The target was bacterial adenylate kinase.

Target sequence: MNIIFLGPPGAGKGTQAKILIEKYGIPQISTGDMLREHVAKGTELGLKAKEYMEKGQLVPDEIILGMVKERLSQEDAQKGFILDGFPRTVAQAEALDKILEEMGKRIEYVLALIVPDEELVIRLTGRRTCKNCGMMYHIKFKPPKEEGKCDVCGGELYQRPDDNEETVRNRLKVYHEQTAPLIEYYKKKGVLFEVDGSKSIEEITQQLINILEKK

Starting minibinder: QEFPMEFAEQMEDDFDKFLTMKSGPERKEFIEYLLDELKKKLSSESNPKLKKFVQLHIDFWEEFLKLFQ

Predicted starting complex, target first:
Amino acid sequence: MNIIFLGPPGAGKGTQAKILIEKYGIPQISTGDMLREHVAKGTELGLKAKEYMEKGQLVPDEIILGMVKERLSQEDAQKGFILDGFPRTVAQAEALDKILEEMGKRIEYVLALIVPDEELVIRLTGRRTCKNCGMMYHIKFKPPKEEGKCDVCGGELYQRPDDNEETVRNRLKVYHEQTAPLIEYYKKKGVLFEVDGSKSIEEITQQLINILEKK
Amino acid sequence: QEFPMEFAEQMEDDFDKFLTMKSGPERKEFIEYLLDELKKKLSSESNPKLKKFVQLHIDFWEEFLKLFQ
Repeated sequence: MNIIFLGPPGAGKGTQAKILIEKYGIPQISTGDMLREHVAKGTELGLKAKEYMEKGQLVPDEIILGMVKERLSQEDAQKGFILDGFPRTVAQAEALDKILEEMGKRIEYVLALIVPDEELVIRLTGRRTCKNCGMMYHIKFKPPKEEGKCDVCGGELYQRPDDNEETVRNRLKVYHEQTAPLIEYYKKKGVLFEVDGSKSIEEITQQLINILEKK
Repeated sequence: QEFPMEFAEQMEDDFDKFLTMKSGPERKEFIEYLLDELKKKLSSESNPKLKKFVQLHIDFWEEFLKLFQ
């Protein structure tokens, strides 16, 4: 069961991925996690990627694809996997398909979580973090007992600098611009499934299970 | 269960923010900010799996911080 998750920041991909990982016993493979592990271990690919990121440059596709190929070759990925954060471009998707074909595999499901931008703005801009202990709150969905105070340590709650509405809306615009061609690519391949990400966690999970277990 | 998933999503978001920043002092300050938050989270976390996940992120950002020293 070879899966790609698509969704903007705040869509709940991590929540659903964890549920599916536990249900099906398949690994989540994220670009960020692979980069972090390669850099921490000091691998050749990790050191190359670090140089680009320090210059404010995008990591070249050949480096990312090398990490992906290595990760997909591991034993725990042979029953299936969930890719998150990759591919981000049609070129990366084409290269991924070629790598998988060489392994006798293919992407079987591209699960796109669809959430209205106005809902994502509320989810992201309403986040609060305790300055002292890092406990996370949401002013609407998980409010503290006393406004501006952490329930755990009594510390001050603050909004992270990049959770302001202007920044959030710009990131959503960039996401949609990057994702539109990718959605079309996988739709033409017949593996794209759109999922209503505005539903409850349980309702979203049931939609995913219905897709994955349907013949 | 809700805390690890929300935290993991925020860590991916922070990585994406870093990638969009111009190089220089702004990026160093962002890394220092992230490390401060992560170290506070590590000291307050009792779940062994989440502590390991947090430590991996600390190790990652500390490698980047070395290049500004």

All structures and outcomes here were computed, with a predicted interface score, rather than an experiment, deciding each comparison.

## Step 1: F15L and D16Q

We began in the binder's first helix with F15L and D16Q, and the score was essentially unchanged. Neither version could be placed reliably on the target, so we had no contacts to interpret. The starting design remained the parent sequence, the one to be edited next.

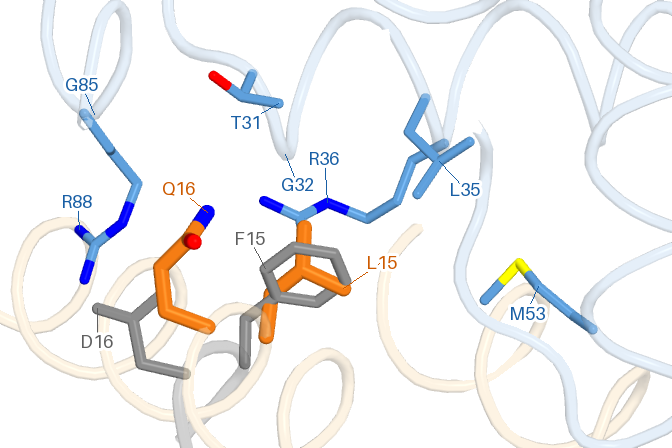
F15L and D16Q, with old side chains in gray, new ones in orange, and target residues including T31, L35 and R88 in blue. Dashes in these pictures mark polar contacts in a single prediction; the discussion ignores those that don't recur across predictions.

## Step 2: F3Q and F68Y

Next came F3Q and F68Y, at opposite ends of the binder, and the pair outperformed the parent sequence in silico. Now we had an interface to look at. Binder Q3 lay against target M135 and M136, hydrogen-bonding to the M136 backbone, while binder Y68 touched target E54 and bonded to the M53 backbone. Phenylalanine's side chain can make neither bond, so either edit may have helped. Both were kept.

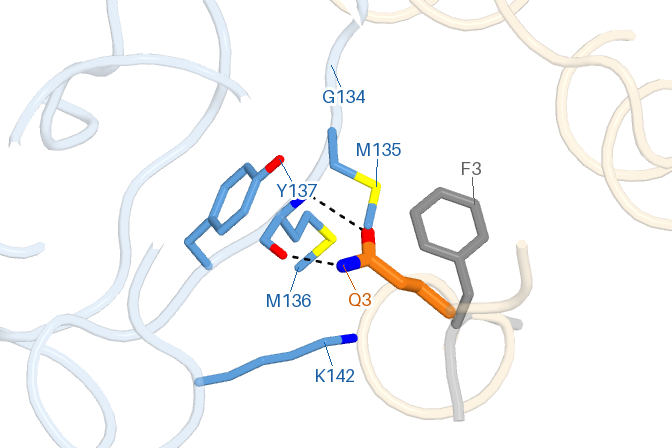
F3Q beside target M135 and M136.

## Step 3: E9F and E37K

With E9F in helix 1 and E37K in helix 2, predicted binding was far weaker. Consider what those glutamates had been doing. Binder E9 had hydrogen-bonded to the backbone of target K13, G14 and T15, and binder E37 had engaged target Y158 and formed a salt bridge with R160. The variant had no dependable placement, plausibly because one or both sites needed an acid. We discarded it.

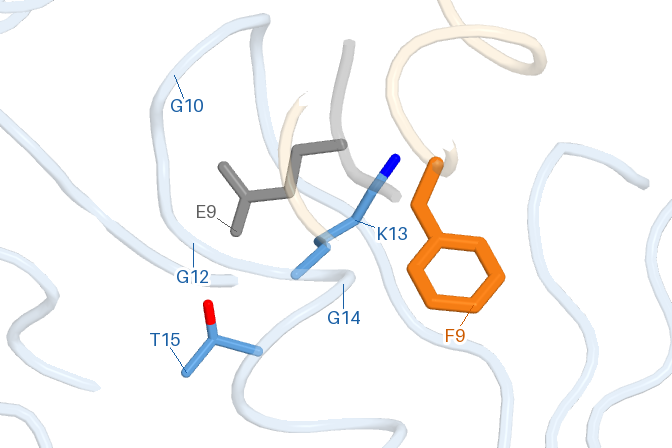
E9F overlaid on the earlier design's pose, near target G12, K13, G14 and T15.

## Step 4: E6M

A single edit in helix 1, E6M, proved superior by the score and was carried forward. The glutamate had formed a salt bridge with target K142; methionine instead nestled against target M136, Y137 and K142. This patch apparently rewarded nonpolar contact more than charge pairing. Farther along, binder F15 gained contact with target T31.

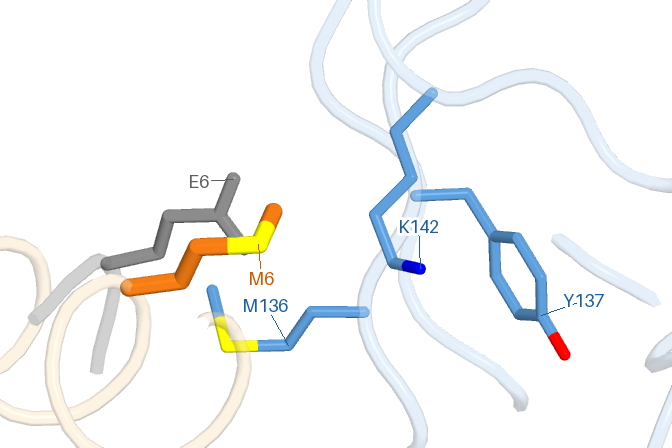
E6M with target M136, Y137 and K142.

## Step 5: M5Y and T20N

Staying in helix 1, M5Y and T20N strengthened predicted binding, and both entered the parent sequence. Tyrosine retained methionine's contact with target T15 and also reached I201, while binder D16 gained a salt bridge to target R171. Position 20 had no consistent partner before or after. That made the larger ring the likelier contributor, although it was never tested alone.

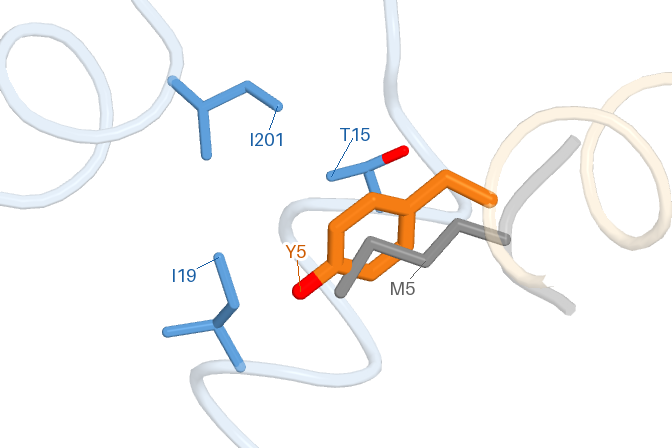
M5Y with target T15, I19 and I201.

## Step 6: D16N and R27Y

The combination of D16N in helix 1 and R27Y in helix 2 underperformed badly in silico and was dropped. Binder D16 had made salt bridges with target R88 and R171, whereas neutral asparagine only grazed R88. At position 27, the hydrogen bond moved from the backbone of target M53 to that of G56. Binder E9 also lost its bonds to target G14 and T15. Removing an acid beside arginines probably hurt, but we could not separate the edits.

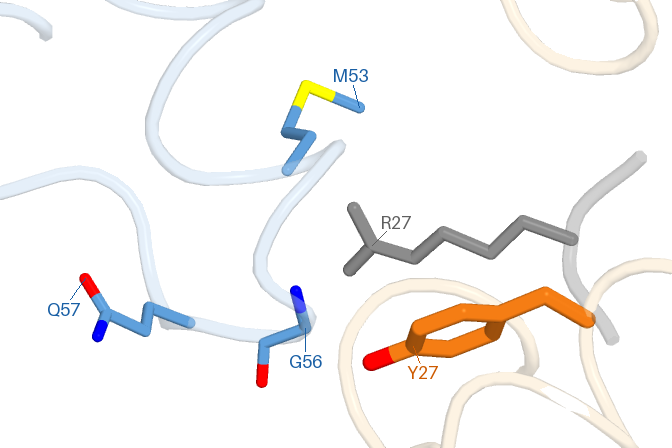
R27Y near target M53, G56 and Q57.

## Step 7: F64L and L67V

Turning to helix 3, we tried F64L and L67V, which were inferior by the score. Binder F64 had rested on target L35, R36 and M53, but leucine hardly reached M53. At position 67, valine kept target E54 and gave up K50 and M53. The smaller side chains seemingly covered this surface less well, and the parent sequence stood.

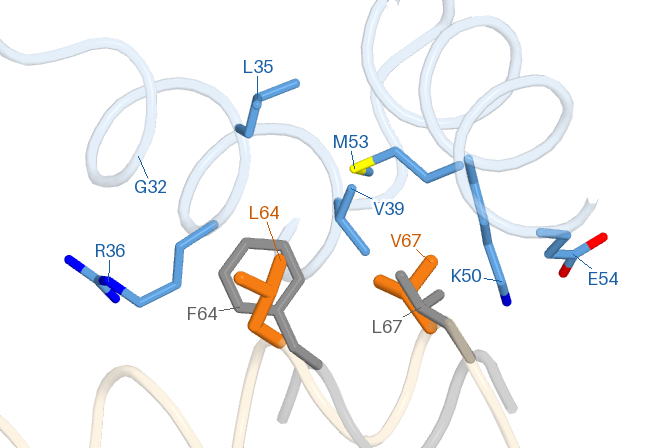
F64L and L67V with target L35, R36, K50, M53 and E54.

## Step 8: Q10R and E37D

What about Q10R in helix 1 with E37D in helix 2? Predicted binding weakened, so neither was retained. Binder Q10 had touched target M136 and R160; arginine found a salt bridge with target D163 but brought positive charge close to R127 and R160. Binder D37 still bonded to target Y158, yet lost the R160 salt bridge. Aspartate is a carbon shorter than glutamate, so reach may have mattered alongside charge.

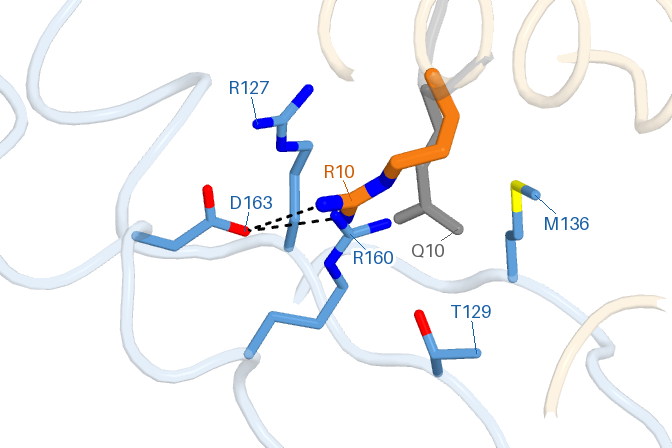
Q10R among target R127, M136, R160 and D163.

## Step 9: D13P and F18T

Back in helix 1, D13P and F18T gave a design far inferior by the score, which we set aside. The binder sat differently on the target, without the salt bridges from its D13 to target R127 and R171 or the contact from its F18 to target M53. Proline also tends to disrupt helices, so lost charge, lost packing and distortion were all possible causes.

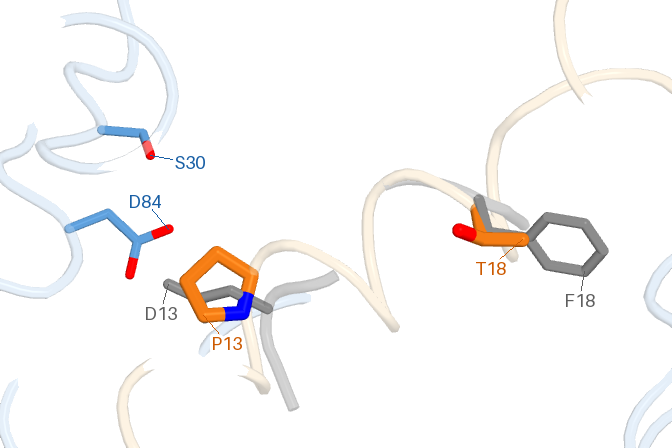
D13P and F18T, with the old binder superimposed on the new pose, near target S30 and D84.

## Step 10: L67K

On its own, L67K in helix 3 made predicted binding much weaker. Leucine had fitted against target K50, M53 and E54; with lysine, no convincing arrangement of the complex emerged. You might have expected a salt bridge to target E54, but the site more likely favored a nonpolar group against methionine and the neighboring side chains' carbon stems. The parent sequence kept leucine.

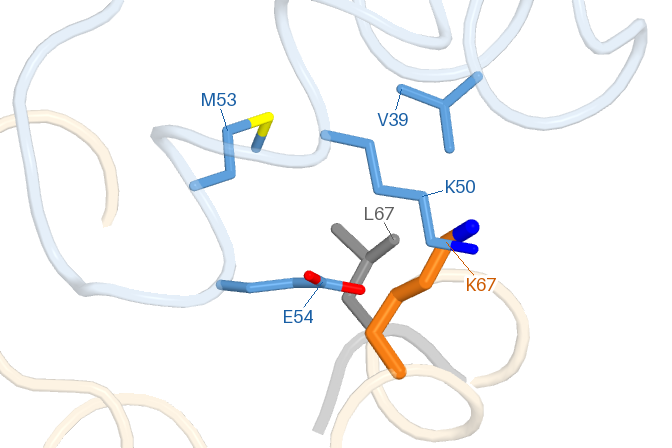
L67K placed on the earlier design's pose, with target V39, K50, M53 and E54.

## Step 11: M6N and F7L

Near the start of helix 1, M6N and F7L underperformed by a wide margin in silico and were rejected. Leucine preserved position 7's contact with target M136. Asparagine, however, left the target's M136 and Y137 patch and hydrogen-bonded to T15, while binder Q3 lost its hold on target M135 and M136. Together with step 4, this suggested that methionine helped seat this end of the helix.

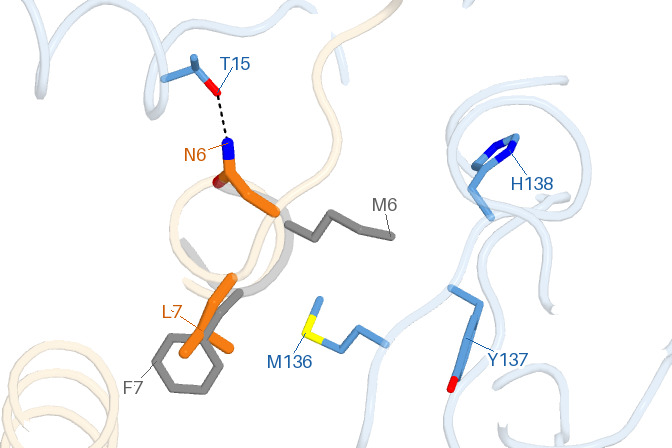
M6N and F7L with target T15, M136 and Y137.

## Step 12: F7V and Y33M

We then paired F7V in helix 1 with Y33M in helix 2. The result outperformed the parent sequence in silico and replaced it. Valine merely brushed target M136, where phenylalanine had packed. Methionine exchanged tyrosine's hydrogen bond to target Y158 and contact with P161 for packing against R160. Meanwhile, binder E37 settled against target Y158, and binder S44 bonded to the backbone of target C133. These mixed gains and losses offered no clear explanation.

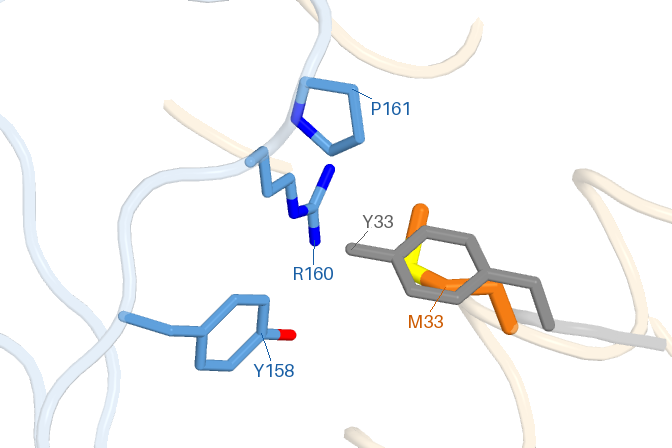
Y33M beside target Y158, R160 and P161.

## Step 13: L34I and L67I

With L34I in helix 2 and L67I in helix 3, predicted binding grew stronger, and we adopted both. Position 34 only skimmed target R160 in either form. Binder I67 maintained the contacts leucine had in this parent sequence, with target V39, K50 and M53, and added E54. Its different branching may have fitted better, though an effect of I34 within the binder remained possible.

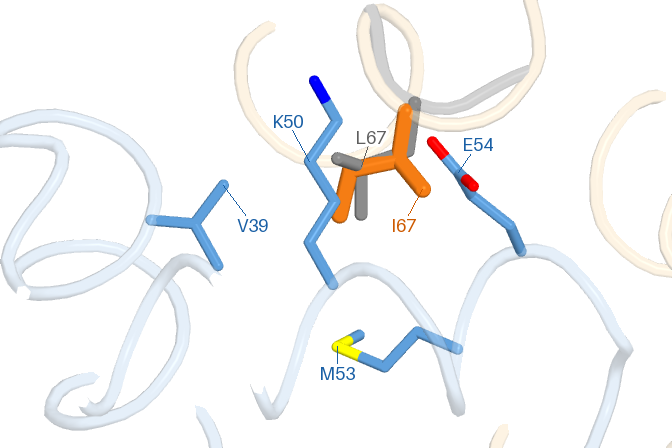
L67I with target V39, K50, M53 and E54.

## Step 14: L19Y

The helix 1 edit L19Y came out about level by the score. Leucine had scarcely met target L58 and R88, whereas tyrosine leaned on L58 and hydrogen-bonded to the backbone of target V59. The extra contacts brought no evident benefit, so the parent sequence was unchanged.

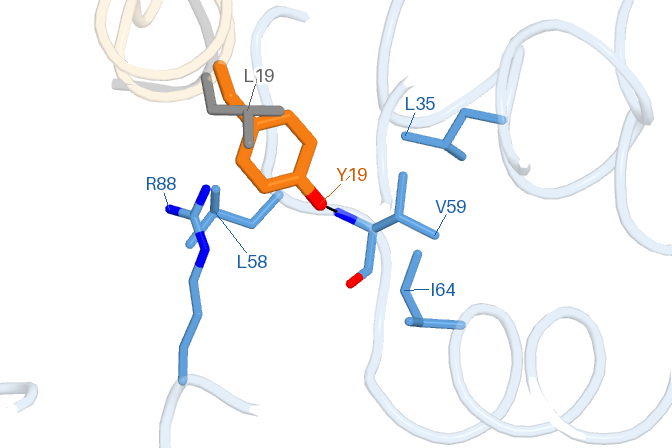
L19Y near target L58, V59 and R88.

## Step 15: K40N and K41M

In helix 2, K40N and K41M were inferior by the score and were not kept. Asparagine preserved the hydrogen bond to the backbone of target K131 but lost contact with N132. Methionine still touched target G134, yet binder positions 41 and 44 both lost their bonds to the backbone of target C133. Perhaps the lysines had helped align the helix with this loop.

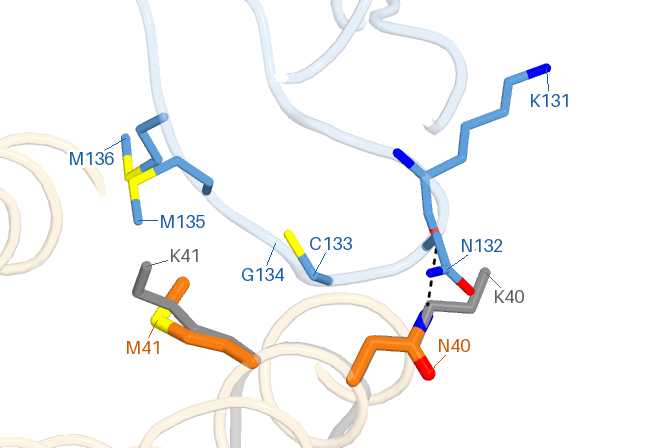
K40N and K41M alongside target K131, N132, C133 and G134.

## What the predictions favored

The best design overall came from step 13, with far stronger predicted binding than the start and a confidently modelled interface. It carried F3Q, M5Y, E6M, F7V, T20N, Y33M, L34I, L67I and F68Y.

Final sequence: QEQPYMVAEQMEDDFDKFLNMKSGPERKEFIEMILDELKKKLSSESNPKLKKFVQLHIDFWEEFLKIYQ

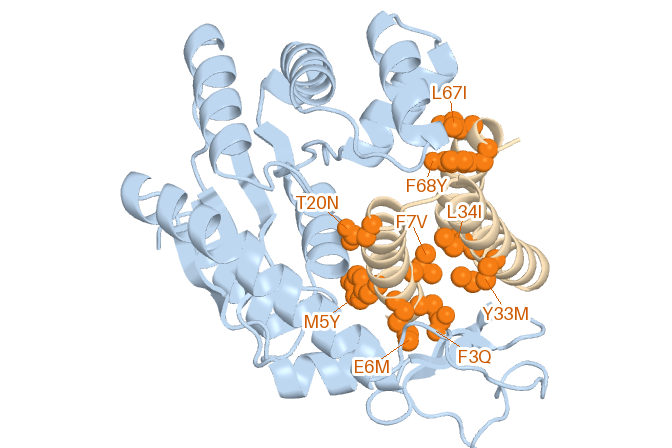
The whole final complex, with the target in pale blue, the binder in pale orange, and side chains that differ from the start as orange spheres.

So what did this target want? At the start of helix 1, the predictions favored a hydrogen-bonding side chain at binder position 3 for the target's M136 backbone, an aromatic at 5 reaching target I201, and, most directly supported, methionine at 6 against target M136 and Y137.

Through the middle, they favored acids: binder E9 at the backbone of target G14 and T15, binder D13 and D16 toward the target's R127 and R171 cluster, and binder E37 reaching target Y158 and R160. Binder K40 and K41 suited the loop around target C133.

On helix 3, they favored bulky nonpolar coverage around target M53, with phenylalanine at binder position 64, isoleucine at 67, and a tyrosine at 68 that also supplied a hydrogen bond.

The clearest thing to avoid was lysine at 67. Paired edits also argued against removing or shortening the acids, putting arginine at 10 beside the target's arginines, introducing proline at 13, or shrinking the side chains at 64 and 67.